The target is an endonuclease from the Terrabacteria group, possibly a single domain of it: MYDHSDLVEAKRQLDSTVHKLKETVKTLQAKENPARYKAQITLAKRRIHAFELSLSLIEREISTLETDG

The starting binder is a 126-residue nanobody: QVQLVETGGGLVQPGGSLRLSCTASGFRLPYFLMNWVRQAPGKGLEWLSGIRSPGGYTYYADSVKGRFTISRDNAKNTLYLQMNSLQPDDTAVYFCAKPGGYVPGDSVTVEDLKYWGQGTQVTVSS

Here is the predicted structure of the unmutated complex.
Amino acid sequence: MYDHSDLVEAKRQLDSTVHKLKETVKTLQAKENPARYKAQITLAKRRIHAFELSLSLIEREISTLETDG
Amino acid sequence: QVQLVETGGGLVQPGGSLRLSCTASGFRLPYFLMNWVRQAPGKGLEWLSGIRSPGGYTYYADSVKGRFTISRDNAKNTLYLQMNSLQPDDTAVYFCAKPGGYVPGDSVTVEDLKYWGQGTQVTVSS
Repeated sequence: MYDHSDLVEAKRQLDSTVHKLKETVKTLQAKENPARYKAQITLAKRRIHAFELSLSLIEREISTLETDG
Repeated sequence: QVQLVETGGGLVQPGGSLRLSCTASGFRLPYFLMNWVRQAPGKGLEWLSGIRSPGGYTYYADSVKGRFTISRDNAKNTLYLQMNSLQPDDTAVYFCAKPGGYVPGDSVTVEDLKYWGQGTQVTVSS
């Protein structure tokens, strides 16, 4: 059971992690031979997707708590 | 209920500056993606900028990058757009807007935005 401050902190941590993963993908895709990094790029993209799903659920719960007081 | 109210529009000469404000009520602005969009006369809606929270990451359309700055004041529950080097083709109604759910700030489209203010007119003319 999580309160508002827990949800906001979780969102903050996941937002930061997603940002770093997206920057990692950009860096690997900009290399001369990005095919060498295909597995790393695929893993990072899967993690981004999972964490953005989590962010969607967390943000929905934050919205619910904001409405209920 | 979610409400957004824009202020700060007006008439300005080319090369001038304006700061728009958007005051939010019914939700805490620092927890959500907030955006600026404009509509020039006879044109469609153009997304300009977003700020993703709580981390404060900012995003800009190429058409305004370097001239416009999005920011917020969490204590005042207010979003800002500082507009510099204004030109006549910046003439438009400017809206602040919020999506209905999570949207990554680097891939916002106008169709993602659910809650809108009434807009504020900016006119750039000599």

The site is helical. One stretch of the target presents His4, Val8, Lys11, Arg12, Asp15, Ser16, His19 and Lys22, while a more acidic stretch presents Glu52, Leu55, Ser56, Glu59, Ile62, Ser63 and Glu66. Numbering is sequential along each chain, not by an antibody scheme, and residues belong to the binder unless labelled as the target's. All structures and binding changes are computational predictions, unconfirmed by measurement.

The first mutant combines Pro54Ile and Tyr102Leu, and its predicted affinity falls far below that of the start, which remains the running best. In the start, Pro54 in CDR2 rests against target Lys11 and Arg12. Tyr102 in CDR3 lies across target Glu52, Leu55, Ser56 and Glu59, with a backbone hydrogen bond to the last. The mutant cannot be placed reliably, and neither swap can be blamed alone.

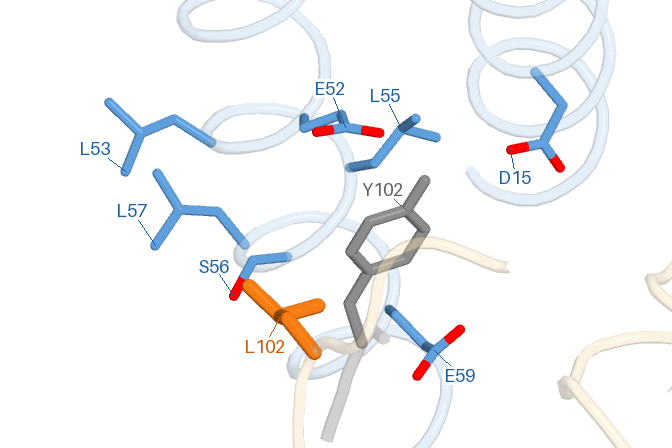
Tyr102Leu overlaid on the earlier pose, with the old side chain gray, the new one orange, and target residues including Glu52, Leu55 and Glu59 blue. Each close-up shows one of several predicted models, with close polar atoms joined by dashes; the text follows the consensus of the predictions, so the two can differ.

The Ser53Gly, Asp106Glu mutant is expected to bind about as well as the running best and is not kept. Glu106 in CDR3 preserves the salt bridge to target Lys22 but approaches the like charge of target Glu52. Backbone hydrogen bonds from position 53 to target Lys11 and from Tyr102 to target Glu59 disappear without evident net cost.

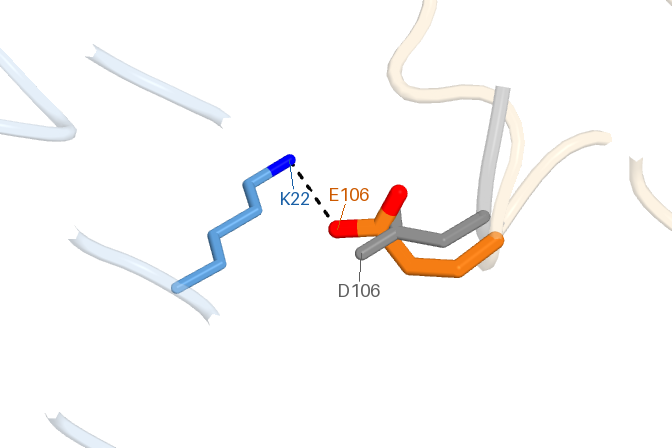
Asp106Glu beside target Lys22.

Pairing Tyr31Gln with Pro104Glu is predicted to be unfavorable. Tyr31 in CDR1 covers target His4, Val8, Ile62 and Glu66, and Pro104 in CDR3 meets target Glu52. No dependable pose emerges, but losing a ring from a partly nonpolar patch and placing an acid beside an acid are both plausible costs.

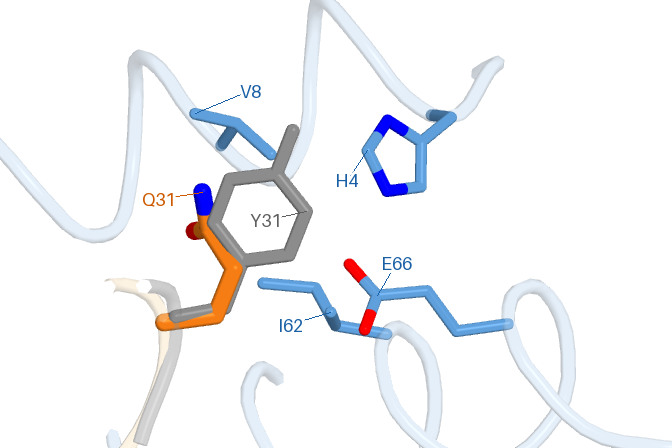
Tyr31Gln with target His4, Val8, Ile62 and Glu66.

For Tyr102Val alone, predicted affinity is severely compromised. The binding geometry becomes uncertain, which suggests that a short, branched side chain cannot replace the ring spanning the target helix from Glu52 to Glu59.

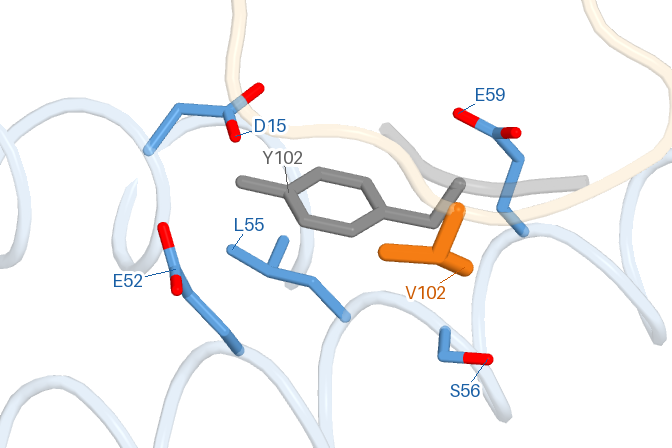
Tyr102Val overlaid on the earlier pose, near target Glu52, Leu55, Ser56 and Glu59.

The Tyr31Leu, Tyr57Ser, Asp106Lys mutant is expected to bind less tightly than the running best. Its contacts are unresolved. It removes the Tyr31 ring and the CDR2 ring that leans on target His19, and it puts a positive charge where Asp106 pairs with target Lys22. Any of these could contribute.

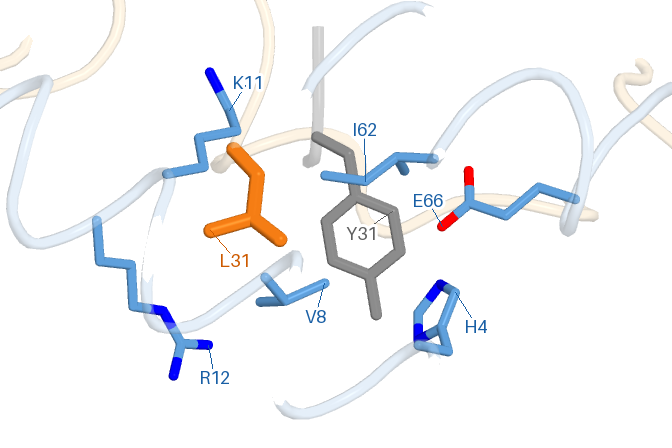
Tyr31Leu among target residues including His4, Val8, Ile62 and Glu66.

Together, Phe32Asn, Pro54Leu and Tyr57Gln are computed to be strongly unfavorable. Phe32 in CDR1 sits against target Glu59, Ile62 and Ser63, a surface that a small polar amide may cover poorly. With three swaps and no trustworthy pose, the cause stays open.

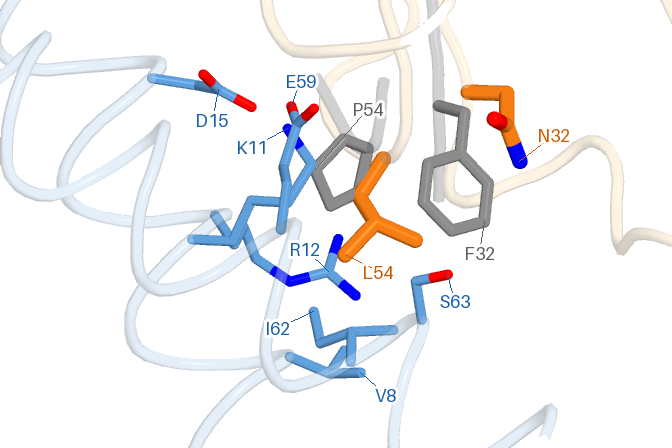
Pro54Leu and Phe32Asn with target residues including Lys11, Arg12, Glu59 and Ile62.

With Arg28Gly, predicted affinity improves, and this mutant becomes the running best. The CDR1 backbone hydrogen bond to target Glu66 survives, while the arginine's packing there is lost and Tyr31 draws away from target Ile62 and Glu66. These losses do not explain the gain, although glycine may let the loop hold that bond with less strain.

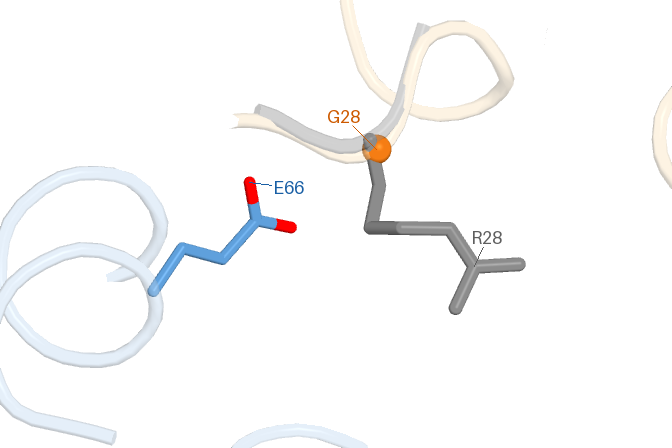
Arg28Gly beside target Glu66.

The Tyr57Gln mutant is expected to bind more weakly than the running best. Glutamine only grazes target His19, where tyrosine makes steady contact, so a broad aromatic face appears to suit this histidine better than a flexible amide.

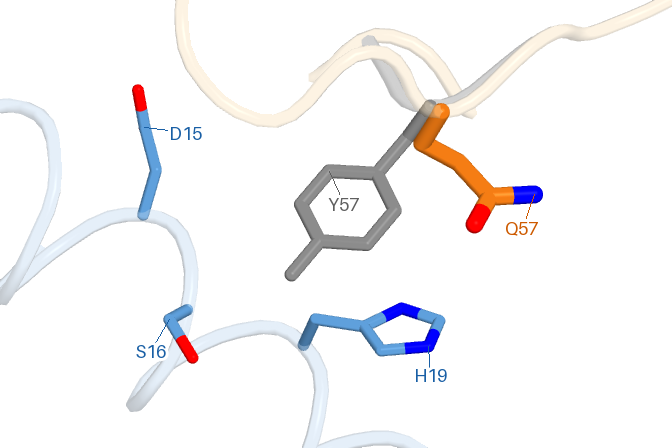
Tyr57Gln with target Asp15, Ser16 and His19.

Gly28Leu with Pro54His is predicted to be highly unfavorable, and the complex cannot be modelled with confidence. Leucine undoes the helpful glycine near target Glu66, while histidine may fit poorly against target Lys11 and Arg12.

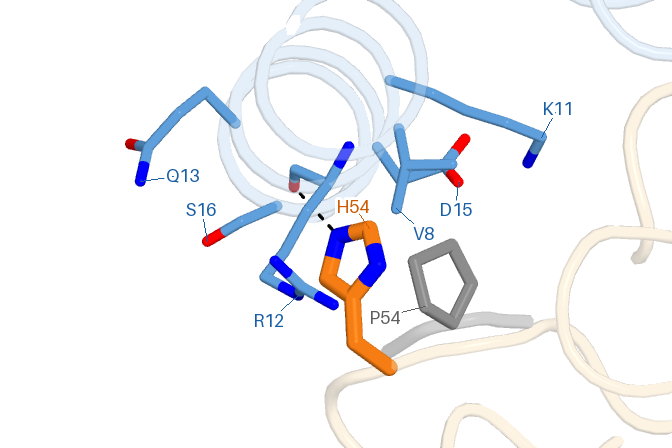
Pro54His among target residues including Val8, Lys11, Arg12 and Asp15.

Under Gly101His, computed affinity is essentially unaltered, and the running best stands. Both residues merely brush target Glu59, so the added ring in CDR3 finds no firm partner.

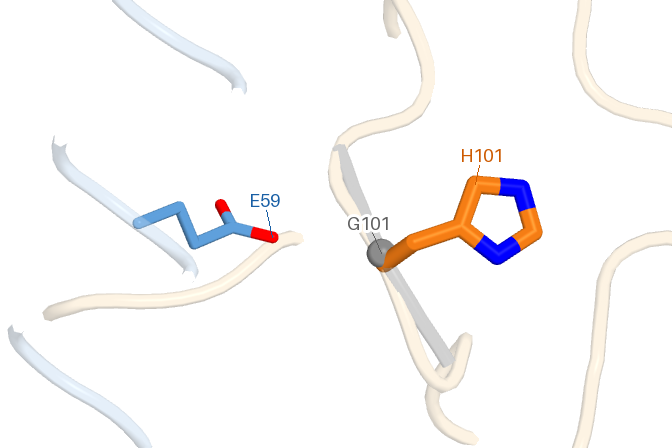
Gly101His beside target Glu59.

The Phe27Tyr, Gly101Asp, Asp106Thr mutant is predicted to bind less well than the running best. Tyr27 in CDR1 settles against target Glu66 and Asp101 forms a salt bridge with target Arg60, but Thr106 loses hold of target Lys22. The lost salt bridge may outweigh the new contacts, though the swaps are not separated.

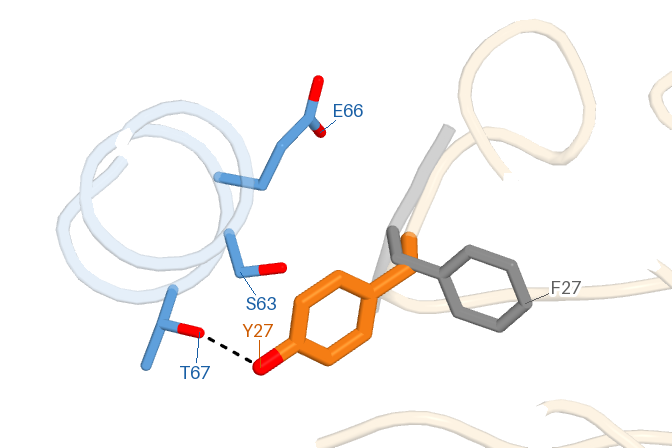
Phe27Tyr with target Ser63, Glu66 and Thr67.

Combining Ser53Asp, Pro54Lys and Tyr102His is modelled as very unfavorable, with no reliable placement on the target. Lysine would bring positive charge toward target Lys11 and Arg12, and histidine offers a smaller, more polar ring than Tyr102. The part played by Asp53 is unknown.

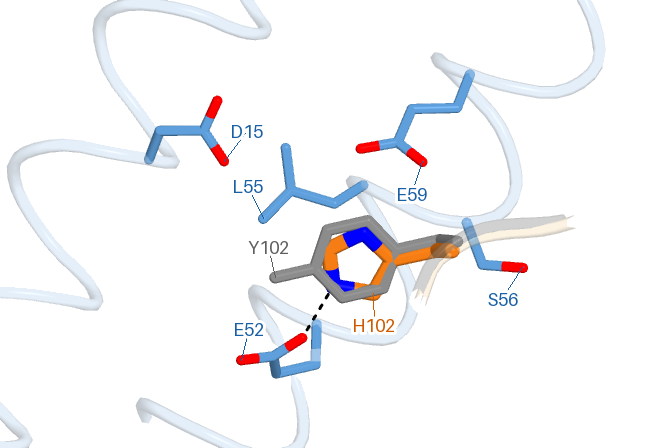
Tyr102His with target Asp15, Glu52, Leu55, Ser56 and Glu59.

For Phe32Tyr, Arg52Ser and Gly55Glu together, predicted affinity rises, and all three enter the running best. Tyr32 gives up contact with target Ile62 but gains a hydrogen bond to target Glu66. In CDR2, Ser52 drops the arginine's contact with target Asp15, along with its like-charge approach to target Lys22. Glu55 reaches target Ser16 and forms a salt bridge with target Arg12, and Tyr57 now also meets target Ser16. Better polar pairing and relieved repulsion may both contribute.

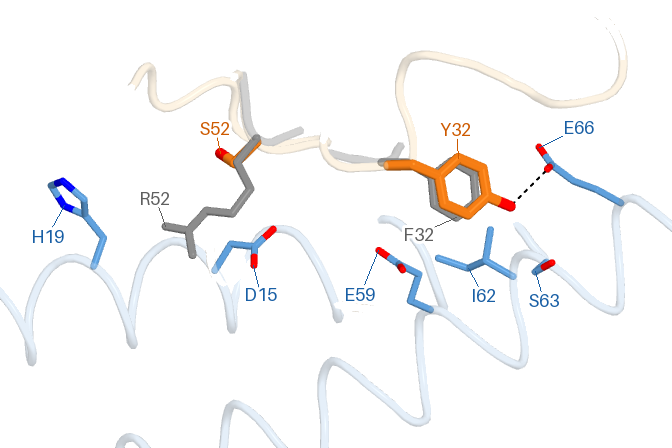
Phe32Tyr and Arg52Ser with target residues including Asp15, Glu59, Ser63 and Glu66.

The Pro54Leu, Asp112Ala mutant is expected to bind much like the running best and is not carried forward. Leucine covers target Val8, Lys11 and Arg12, as proline now does, and position 112 has no lasting contact in either form. Ser53 trades its backbone bond to target Lys11 for other hydrogen bonds to target Lys11 and Asp15. Proline thus seems replaceable by at least one nonpolar residue in this background.

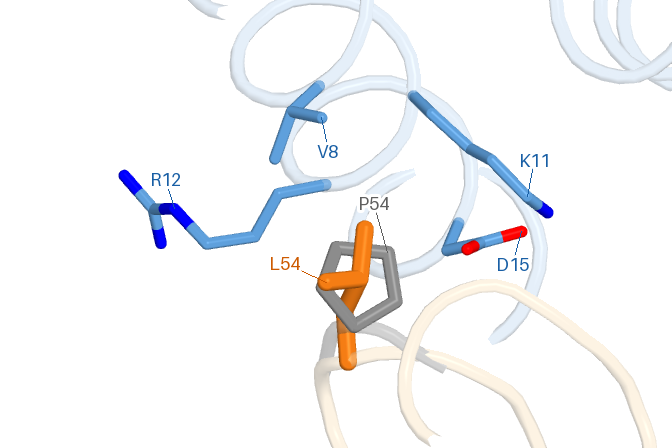
Pro54Leu with target Val8, Lys11, Arg12 and Asp15.

Ser53Gly with Glu55Gln is computed to be favorable, and both join the running best. Gly53 retains the backbone hydrogen bond to target Lys11, and Tyr31 gains one to the same residue. Gln55 leaves target Arg12 and Ser16 for target Asp15, giving up the salt bridge, while Tyr32 parts from target Ser63. A neutral amide may sit more easily beside the target's aspartate, but neither swap is isolated.

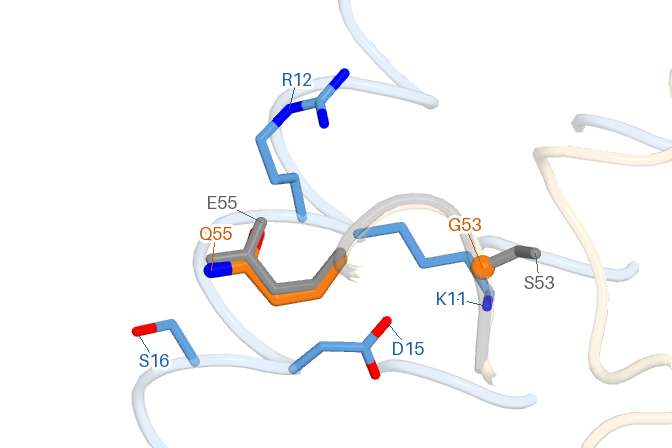
Glu55Gln and Ser53Gly with target Lys11, Arg12, Asp15 and Ser16.

With Gly28Arg, Pro104Asn and Asp106Gln, predicted affinity drops sharply, and the pose is uncertain. The mutant reverses the earlier gain at position 28, replaces the proline against target Glu52 and removes the charge that pairs with target Lys22, so several costs may add up.

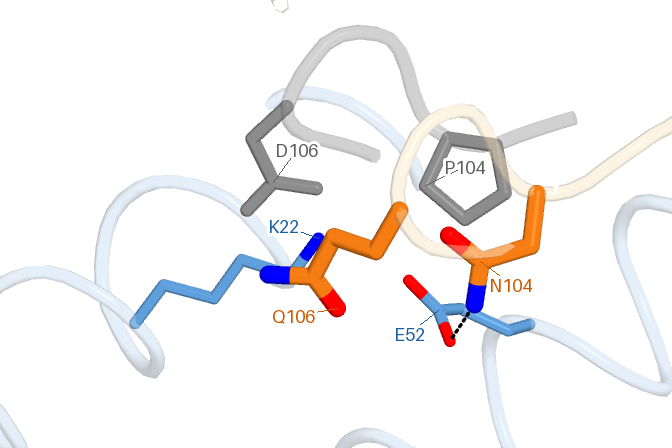
Pro104Asn and Asp106Gln with target Lys22 and Glu52.

The Tyr32His, Gly53Ser mutant is expected to bind less tightly than the running best. His32 hydrogen bonds to target Glu59 and Glu66 but no longer packs against the former, which also loses its backbone bond with Tyr102. Ser53 keeps the bond to target Lys11. Polar bonding at position 32 may not make up for the larger ring, although the serine could share the blame.

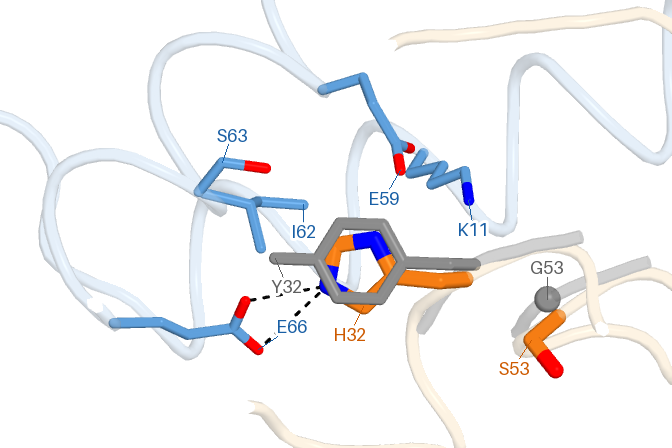
Tyr32His and Gly53Ser with target residues including Lys11, Glu59 and Glu66.

The set of Phe27His, Tyr32Ser and Gly53His is predicted to be unfavorable. Ser32 hydrogen bonds to target Glu59 but lacks the ring's packing, His27 makes no stable contact, and target Glu66 loses its bonds to positions 28 and 32. His53 keeps its backbone bond to target Lys11, whereas Tyr31 loses its own and returns to target Ile62 and Glu66. Pro54 also leaves target Val8, suggesting a disturbance across both loops.

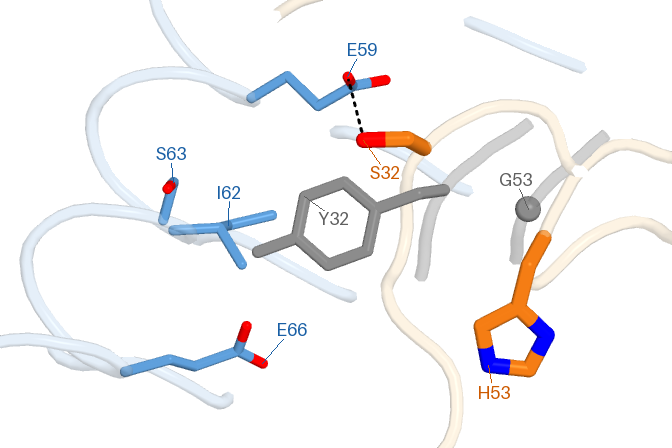
Tyr32Ser and Gly53His with target Glu59, Ile62, Ser63 and Glu66.

For Gly101Met, computed affinity is greatly reduced. Methionine, like glycine, scarcely reaches target Glu59, yet Gly53 loses its backbone bond to target Lys11. Because histidine is tolerated here, bulk alone is not the explanation, and the contacts do not account for so large a fall.

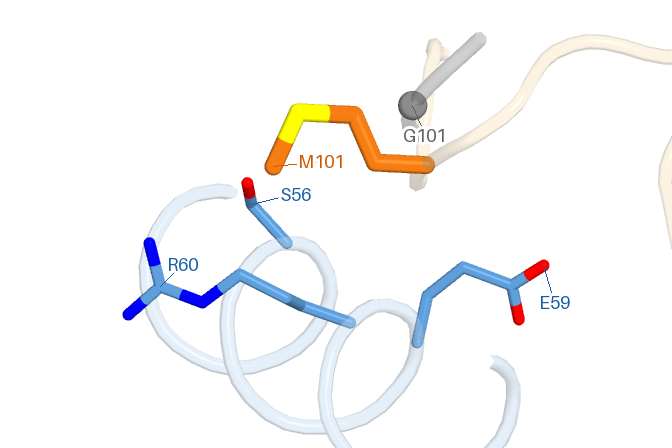
Gly101Met with target Ser56, Glu59 and Arg60.

The best design overall carries Arg28Gly, Phe32Tyr, Arg52Ser, Ser53Gly and Gly55Gln. Its interface is modelled with confidence, and it is predicted to bind far better than the start: QVQLVETGGGLVQPGGSLRLSCTASGFGLPYYLMNWVRQAPGKGLEWLSGISGPQGYTYYADSVKGRFTISRDNAKNTLYLQMNSLQPDDTAVYFCAKPGGYVPGDSVTVEDLKYWGQGTQVTVSS

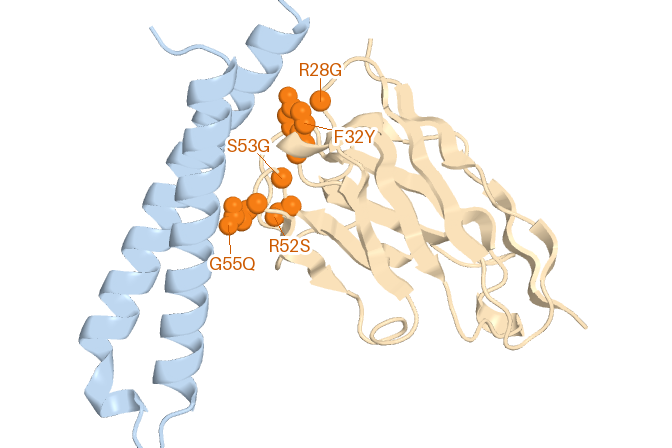
The final complex, with the target pale blue, the binder pale orange and the side chains that differ from the start as orange spheres.

Against this target, the predictions favor aromatic side chains laid along the helices. Single swaps support Tyr102 over target Glu52, Leu55, Ser56 and Glu59, and Tyr57 against target His19. Combined swaps point, less directly, to Tyr31 on target His4 and Val8, Tyr32 against target Glu59 and bonded to target Glu66, Pro104 at target Glu52, and an acid at position 106 for target Lys22.

Around these anchors, the predictions favor glycine at position 28 and proline or leucine at 54. They also favor, as parts of combined swaps, small residues at 52 and 53 and a neutral amide at 55, with backbone hydrogen bonds to target Lys11 and Glu66 preserved. They argue against shrinking the interface tyrosines, placing methionine at 101 and, more tentatively, removing the acid at 106 or pointing positive charge at target Lys11, Arg12 or Lys22.